# Mutating a minibinder against a DUF192 protein

A tryptophan stands out in one loop of our target, a bacterial DUF192 domain-containing protein. The site takes in this loop, a nearby helix and a leucine-rich helix at the N-terminus. The binder is a helical miniprotein of 84 residues.

Target sequence: MTRLRFLVAALGILLGGCTTLHAEPTYQHGTVTLPSGTAISVEIADTPAKRTLGLGKRDGLRSGWGMLFVFKNTGRHPFWMKDMRFTIDILWLRNRRIVHISRNVPPPASGEKPVTLDPPVSANLVLELAAGQAEALGLETGQSLRYQF

Starting binder sequence: DDEDDEKKFMFMMMLSEFRNELAEEGKPDPNVDLAYEALKKGDFKELKKRFKKFVDSEKDLSDEEKKKAVKELKKFVKQLQKNQ

The predicted pose of the binder on its target:
């Protein structure tokens, strides 16, 4: 099946008005292991619906937890902060390597319409943590992470 | 509304993934890049123009499939414009 046929089929699904965007019944969990050996638990966002929701509408992350966004390919993937209620750190990953860290990314101001944001780099995985955790965990560009999910 | 914003964002993700796949295969298409940027800006005239150019150049699609693709995009754009 050509990729263009898939894109057109996806347009048809979006036009149908059926929304699966809000009610994922369960999230798969995984583990991200840092070079230090420290393990972070993650919820896996590996579908467009899960990635669209992300950490939106949550009041925070549990201690030792993050969210791992998984994409089919390496590239520039748009993101947004819609319905976010707390500040996060974003780690952008390519082939397990941290290639960029966006620190202290704030939620939208009250009443502000969310906008789609350009990513700072190409990535195939994105790890979101509570603000300050990238520094507290000693995470730096160039480090490689290990993950199971 | 929130549903239309989420649909637009989901289509942007899918269009971006399509763009990335073309680049991985060594077949980047400037019309796909320009369609993505047009969608991001809400420039629906440009989006329709660039999407049509890319679709028309696709060798694997029949004329009927090309017409359907453009028709589906036009319907999607109309829905977004009606609710903005």

All structures are predictions, and every change in binding is calculated from them rather than measured. Each design is made from, and compared with, the best so far, called the reference. Mutations are always in the binder.

## E65→D

E65→D is predicted to be tolerated, and the starting design remains the reference. Either acid at this helix 4 position forms a salt bridge with target R5, so the pairing seems to allow a shorter side chain.

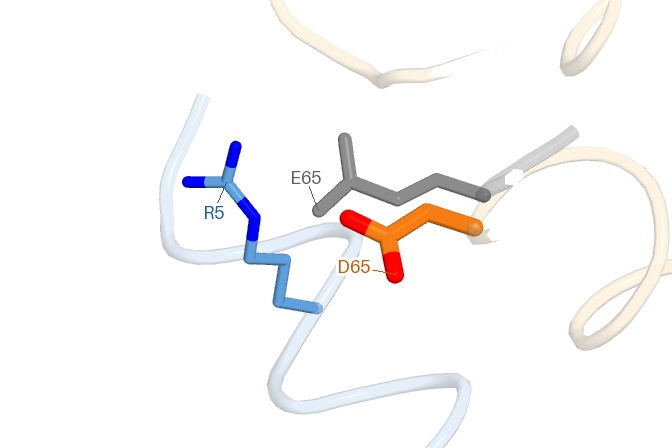
E65→D beside target R5, with the old side chain gray, the new one orange and target residues blue. Throughout, dashed lines are the polar contacts of just the one model drawn; the text goes by what most predictions agree on, which may be fewer bonds.

## K75→I

K75→I makes no clear difference in the calculation and is not kept. In helix 4, lysine already rests against target L15. Isoleucine does the same, apparently gaining little from being more hydrophobic.

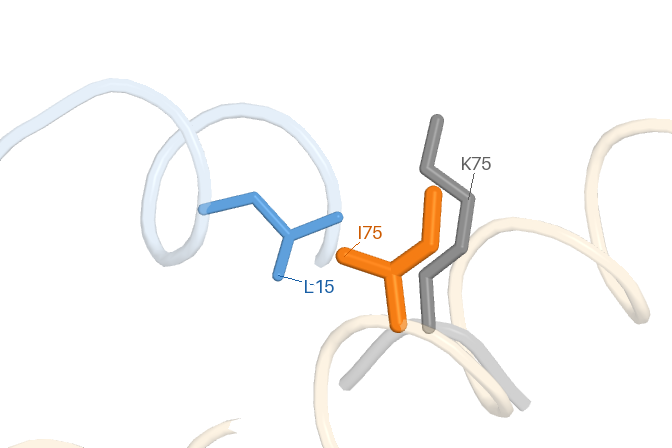
K75→I with target L15.

## F9→I

F9→I is predicted to be severely damaging and is dropped. From helix 1, the phenylalanine nestles among target T52, P78, F79, W80 and T116. The mutant cannot be placed reliably on the target, so its contacts are unknown, but a β-branched side chain is plausibly a poor substitute for a flat ring.

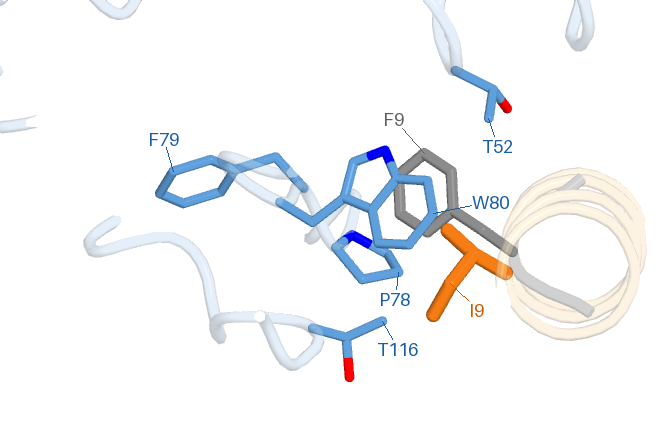
F9→I among target T52, P78, F79, W80 and T116.

## E6→D/L15→M

E6→D/L15→M leaves predicted binding about the same, and neither helix 1 mutation is retained. Aspartate preserves the salt bridge to target K82 but no longer reaches target W80, while methionine lies more fully against target L7 than leucine does. These effects may cancel, or both may be small.

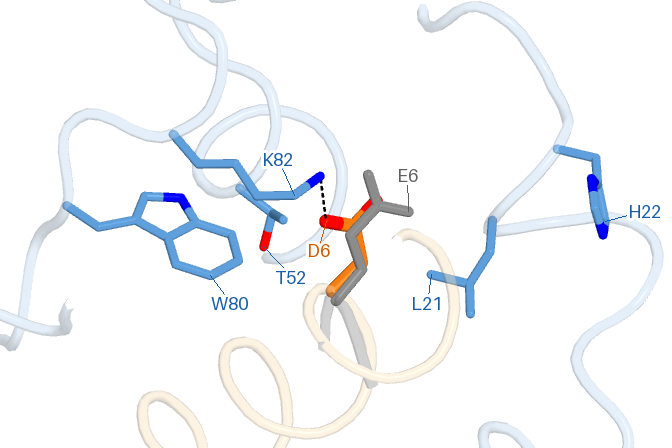
E6→D with target L21, H22, T52, W80 and K82.

## M13→Q

The M13→Q design is predicted to bind more tightly and becomes the reference. Methionine, in helix 1, simply leans on target P48. Glutamine keeps that contact and adds hydrogen bonds to the target's P48 backbone, R51 and T52. An amide can both donate and accept hydrogen bonds, which probably suits this polar patch better than a thioether does.

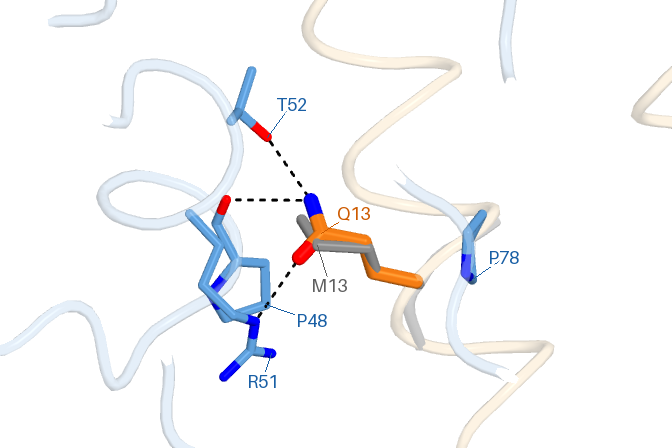
M13→Q with target P48, R51, T52 and P78.

## F51→Q

F51→Q is expected neither to help nor to hurt, so the reference stands. The ring in helix 3 touches target L11, whereas glutamine finds no lasting partner. Binder L73 and F76 also cover that leucine, perhaps making the ring dispensable.

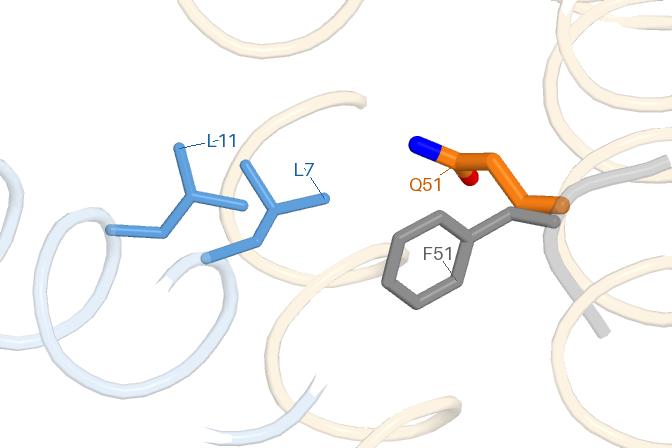
F51→Q near target L7 and L11.

## D4→S/E58→Q

The calculation favors D4→S/E58→Q, and both mutations are carried forward. Position 4 in helix 1 has no consistent target contact before or after. Loop residue 58 shifts from target L4 to M1, and elsewhere binder M12 picks up target P78. Each mutation removes a negative charge, but neither is tested alone, so the gain cannot be assigned.

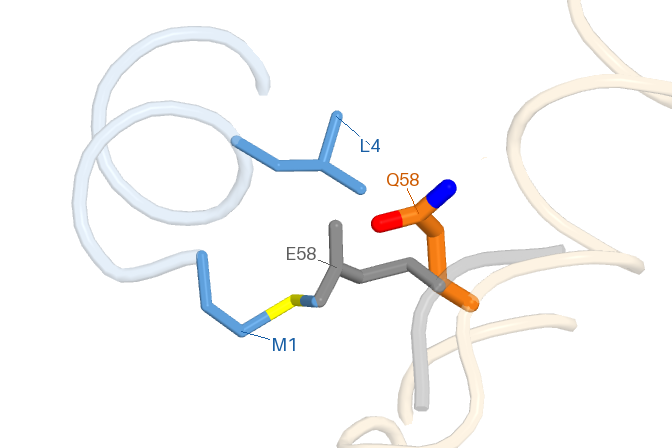
E58→Q with target M1 and L4.

## F9→L

With F9→L, the design is predicted to bind far more weakly and is discarded. Leucine still meets target T52, P78, F79 and W80 but misses T116, and binder Q13 loses its hydrogen bond to the target P48 backbone. Touching most of the same neighbors seems insufficient without the ring's size and shape.

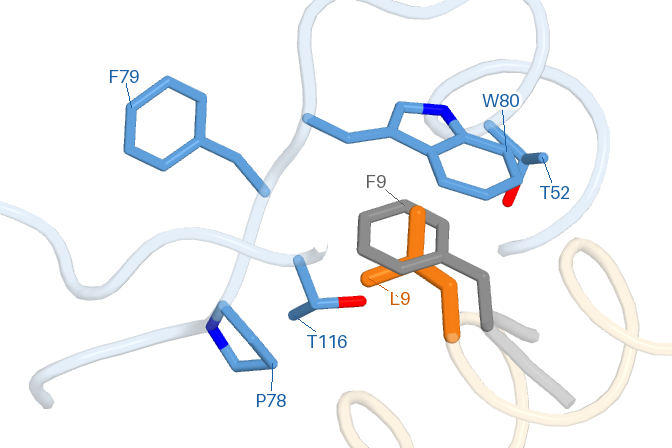
F9→L among target T52, P78, F79, W80 and T116.

## E24→L

E24→L comes out neutral in the calculation and is left behind. The helix 1 glutamate only grazes target N73 and T74. Leucine settles against target N73, but binder E17 loses its salt bridge to target R51, possibly an even trade.

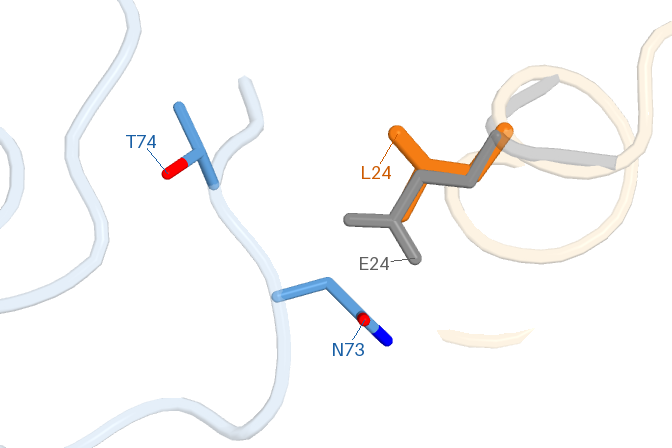
E24→L beside target N73 and T74.

## E25→R

E25→R is predicted to be tolerated, without displacing the reference. The charge reversal in helix 1 replaces a salt bridge to target R3 with neighboring positive charges. The contacts do not explain why this costs so little.

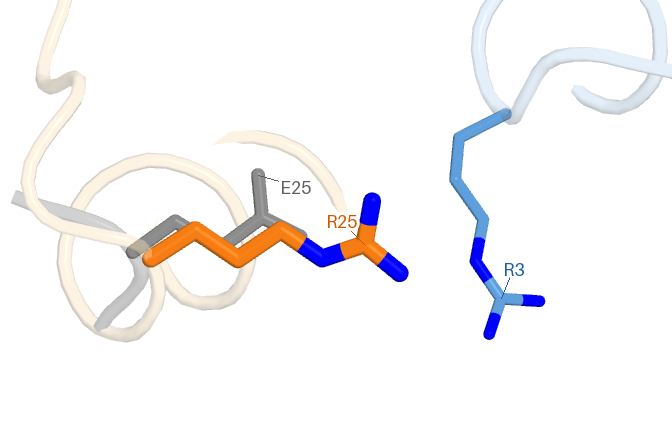
E25→R with target R3.

## N20→E

N20→E is predicted to be advantageous, giving a new reference. In helix 1, asparagine hydrogen-bonds to target N73, while glutamate lies against both N73 and G75. Binder S16 also switches its hydrogen bond from the target R76 backbone to H77. A better fit along this target loop may be responsible, although binder L22 and D60 gain contacts with target M1 too.

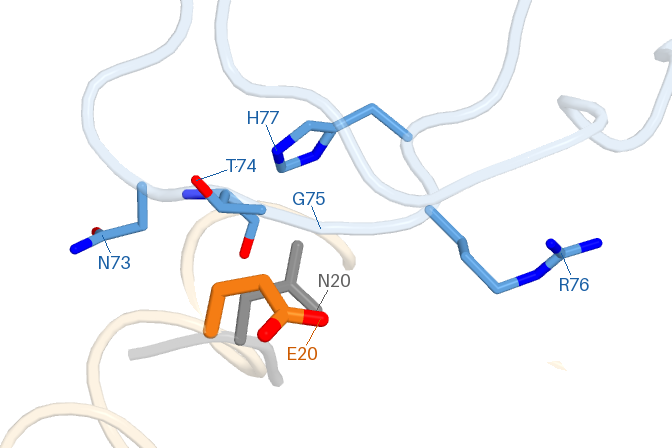
N20→E along target N73, T74, G75, R76 and H77.

## D60→F

Predicted binding hardly moves with D60→F, which is not adopted. This loop residue stays against target M1 but gives up its hydrogen bonds with M1 and R5. Either those bonds contribute little or the ring compensates.

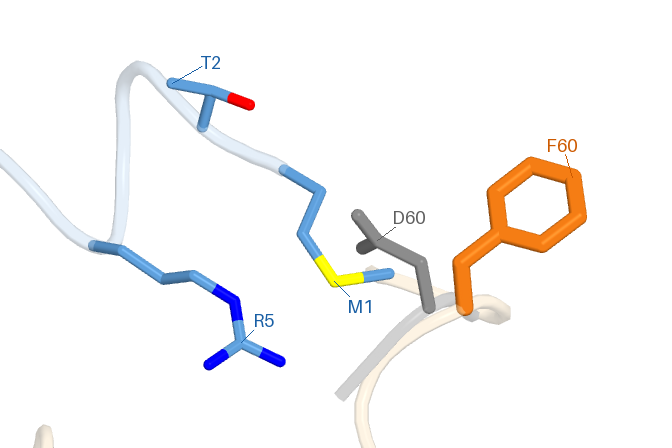
D60→F with target M1, T2 and R5.

## E20→N/A69→V

E20→N/A69→V is disfavored by the calculation and set aside. Asparagine trades packing against target N73 for a hydrogen bond, while valine in helix 4 presses on target V8, which alanine only brushes. Undoing the earlier gain at position 20 is a likely cause, though valine's own effect is not isolated.

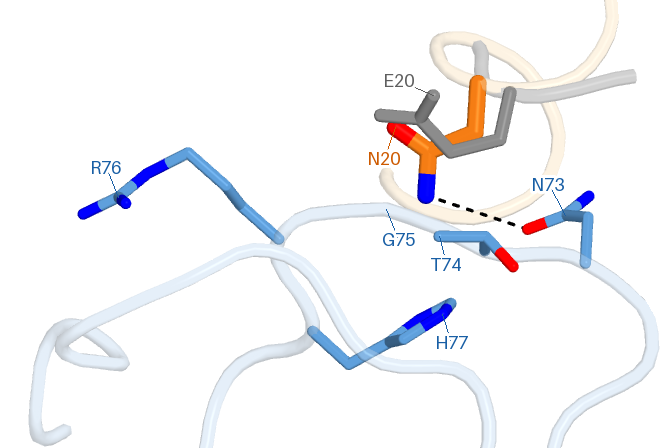
E20→N along target N73, T74, G75, R76 and H77.

## R19→Q

R19→Q is expected to hurt, so arginine stays. It reaches from helix 1 to hydrogen-bond with the target R76 backbone, whereas the shorter, neutral glutamine makes no stable contact. Lost reach or charge may account for the decline.

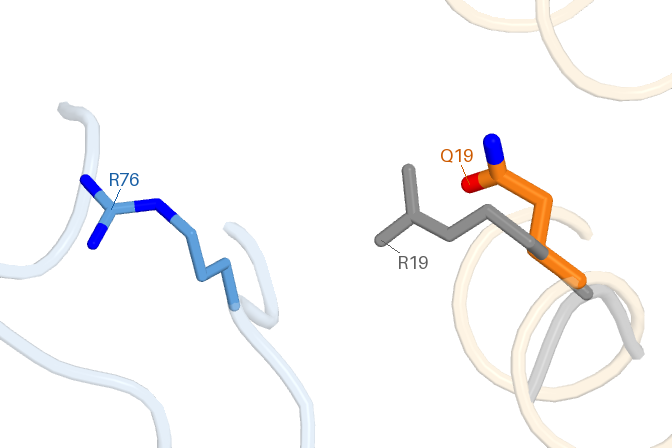
R19→Q with target R76.

## M10→N/Q13→E

M10→N/Q13→E is strongly disfavored by the calculation, and the reference holds. In helix 1, methionine spreads over target L14, L21, P48, A49 and T52, while asparagine only touches L14 and hydrogen-bonds to T52. Glutamate at 13 gains a salt bridge to target R51 and packing on F71 and P78, but loses glutamine's hydrogen bonds. Either mutation, or both, could be responsible.

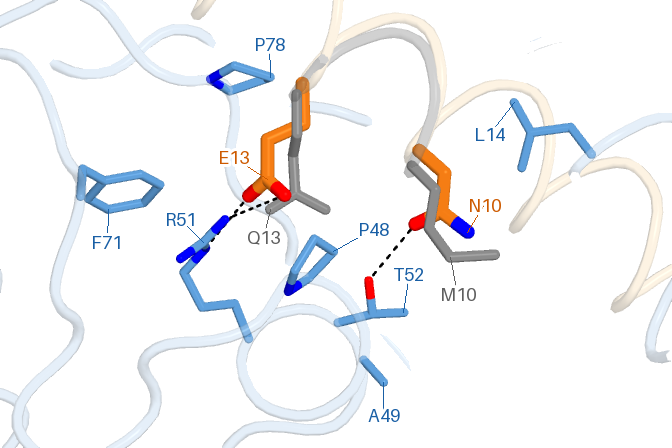
M10→N/Q13→E with target L14, P48, A49, R51, T52, F71 and P78.

## F9→V

F9→V is expected to hurt badly and is rejected. Of the ring's partners, valine retains only target W80. Isoleucine, leucine and valine all fare poorly, suggesting that hydrophobicity alone cannot satisfy this pocket.

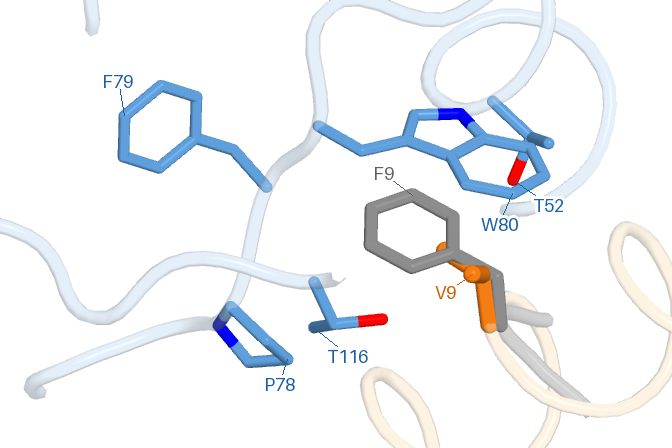
F9→V among target T52, P78, F79, W80 and T116.

## E20→T

E20→T is predicted to be tolerated, and glutamate is kept. Threonine loses target G75 but both packs against and hydrogen-bonds to target N73. That packing, shared with glutamate and missing with asparagine, may matter more than charge. Binder R19 also loses its bond to target R76 here, so that bond alone may not explain the cost of R19→Q.

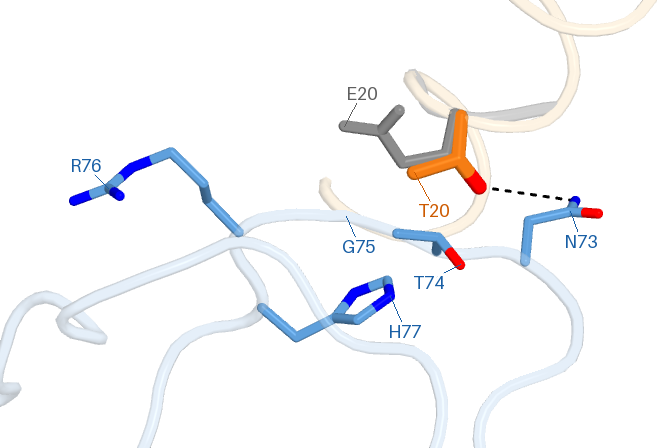
E20→T along target N73, T74, G75, R76 and H77.

## What the target wants from a binder

The best design carries D4→S/M13→Q/N20→E/E58→Q. It is predicted to bind far more tightly than the start, with a confidently modelled interface.

Final binder sequence: DDESDEKKFMFMQMLSEFREELAEEGKPDPNVDLAYEALKKGDFKELKKRFKKFVDSQKDLSDEEKKKAVKELKKFVKQLQKNQ

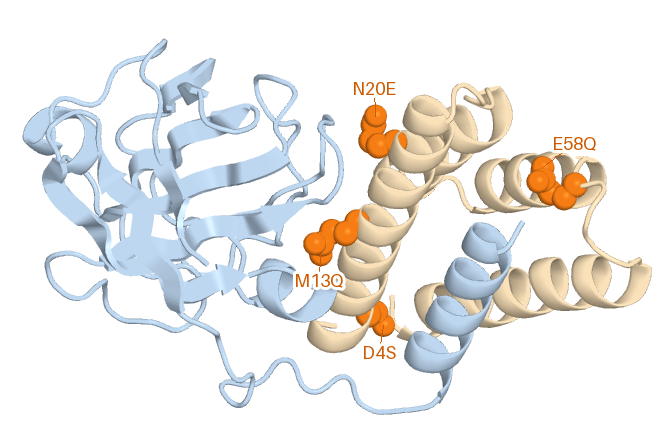
The final complex, with the target pale blue, the binder pale orange and side chains that differ from the start as orange spheres.

The predictions favor an interface carried by binder helix 1. Position 9 prefers phenylalanine in the pocket beside target W80, and position 13 prefers glutamine, bonding to target P48, R51 and T52. A long hydrophobic side chain at 10 looks useful, although it is never varied alone. Along the target loop, arginine is favored at 19, and glutamate or threonine at 20. Serine at 4 and glutamine at 58 are favored as a pair.

Binder positions 24, 25, 51, 60, 65 and 75 accept the substitutions tried, and adding hydrophobic side chains at 24, 60 or 75 brings no predicted gain. The calculations argue against glutamine at 19, asparagine at 20 and, most strongly, the M10→N/Q13→E pair or a branched aliphatic side chain in place of F9.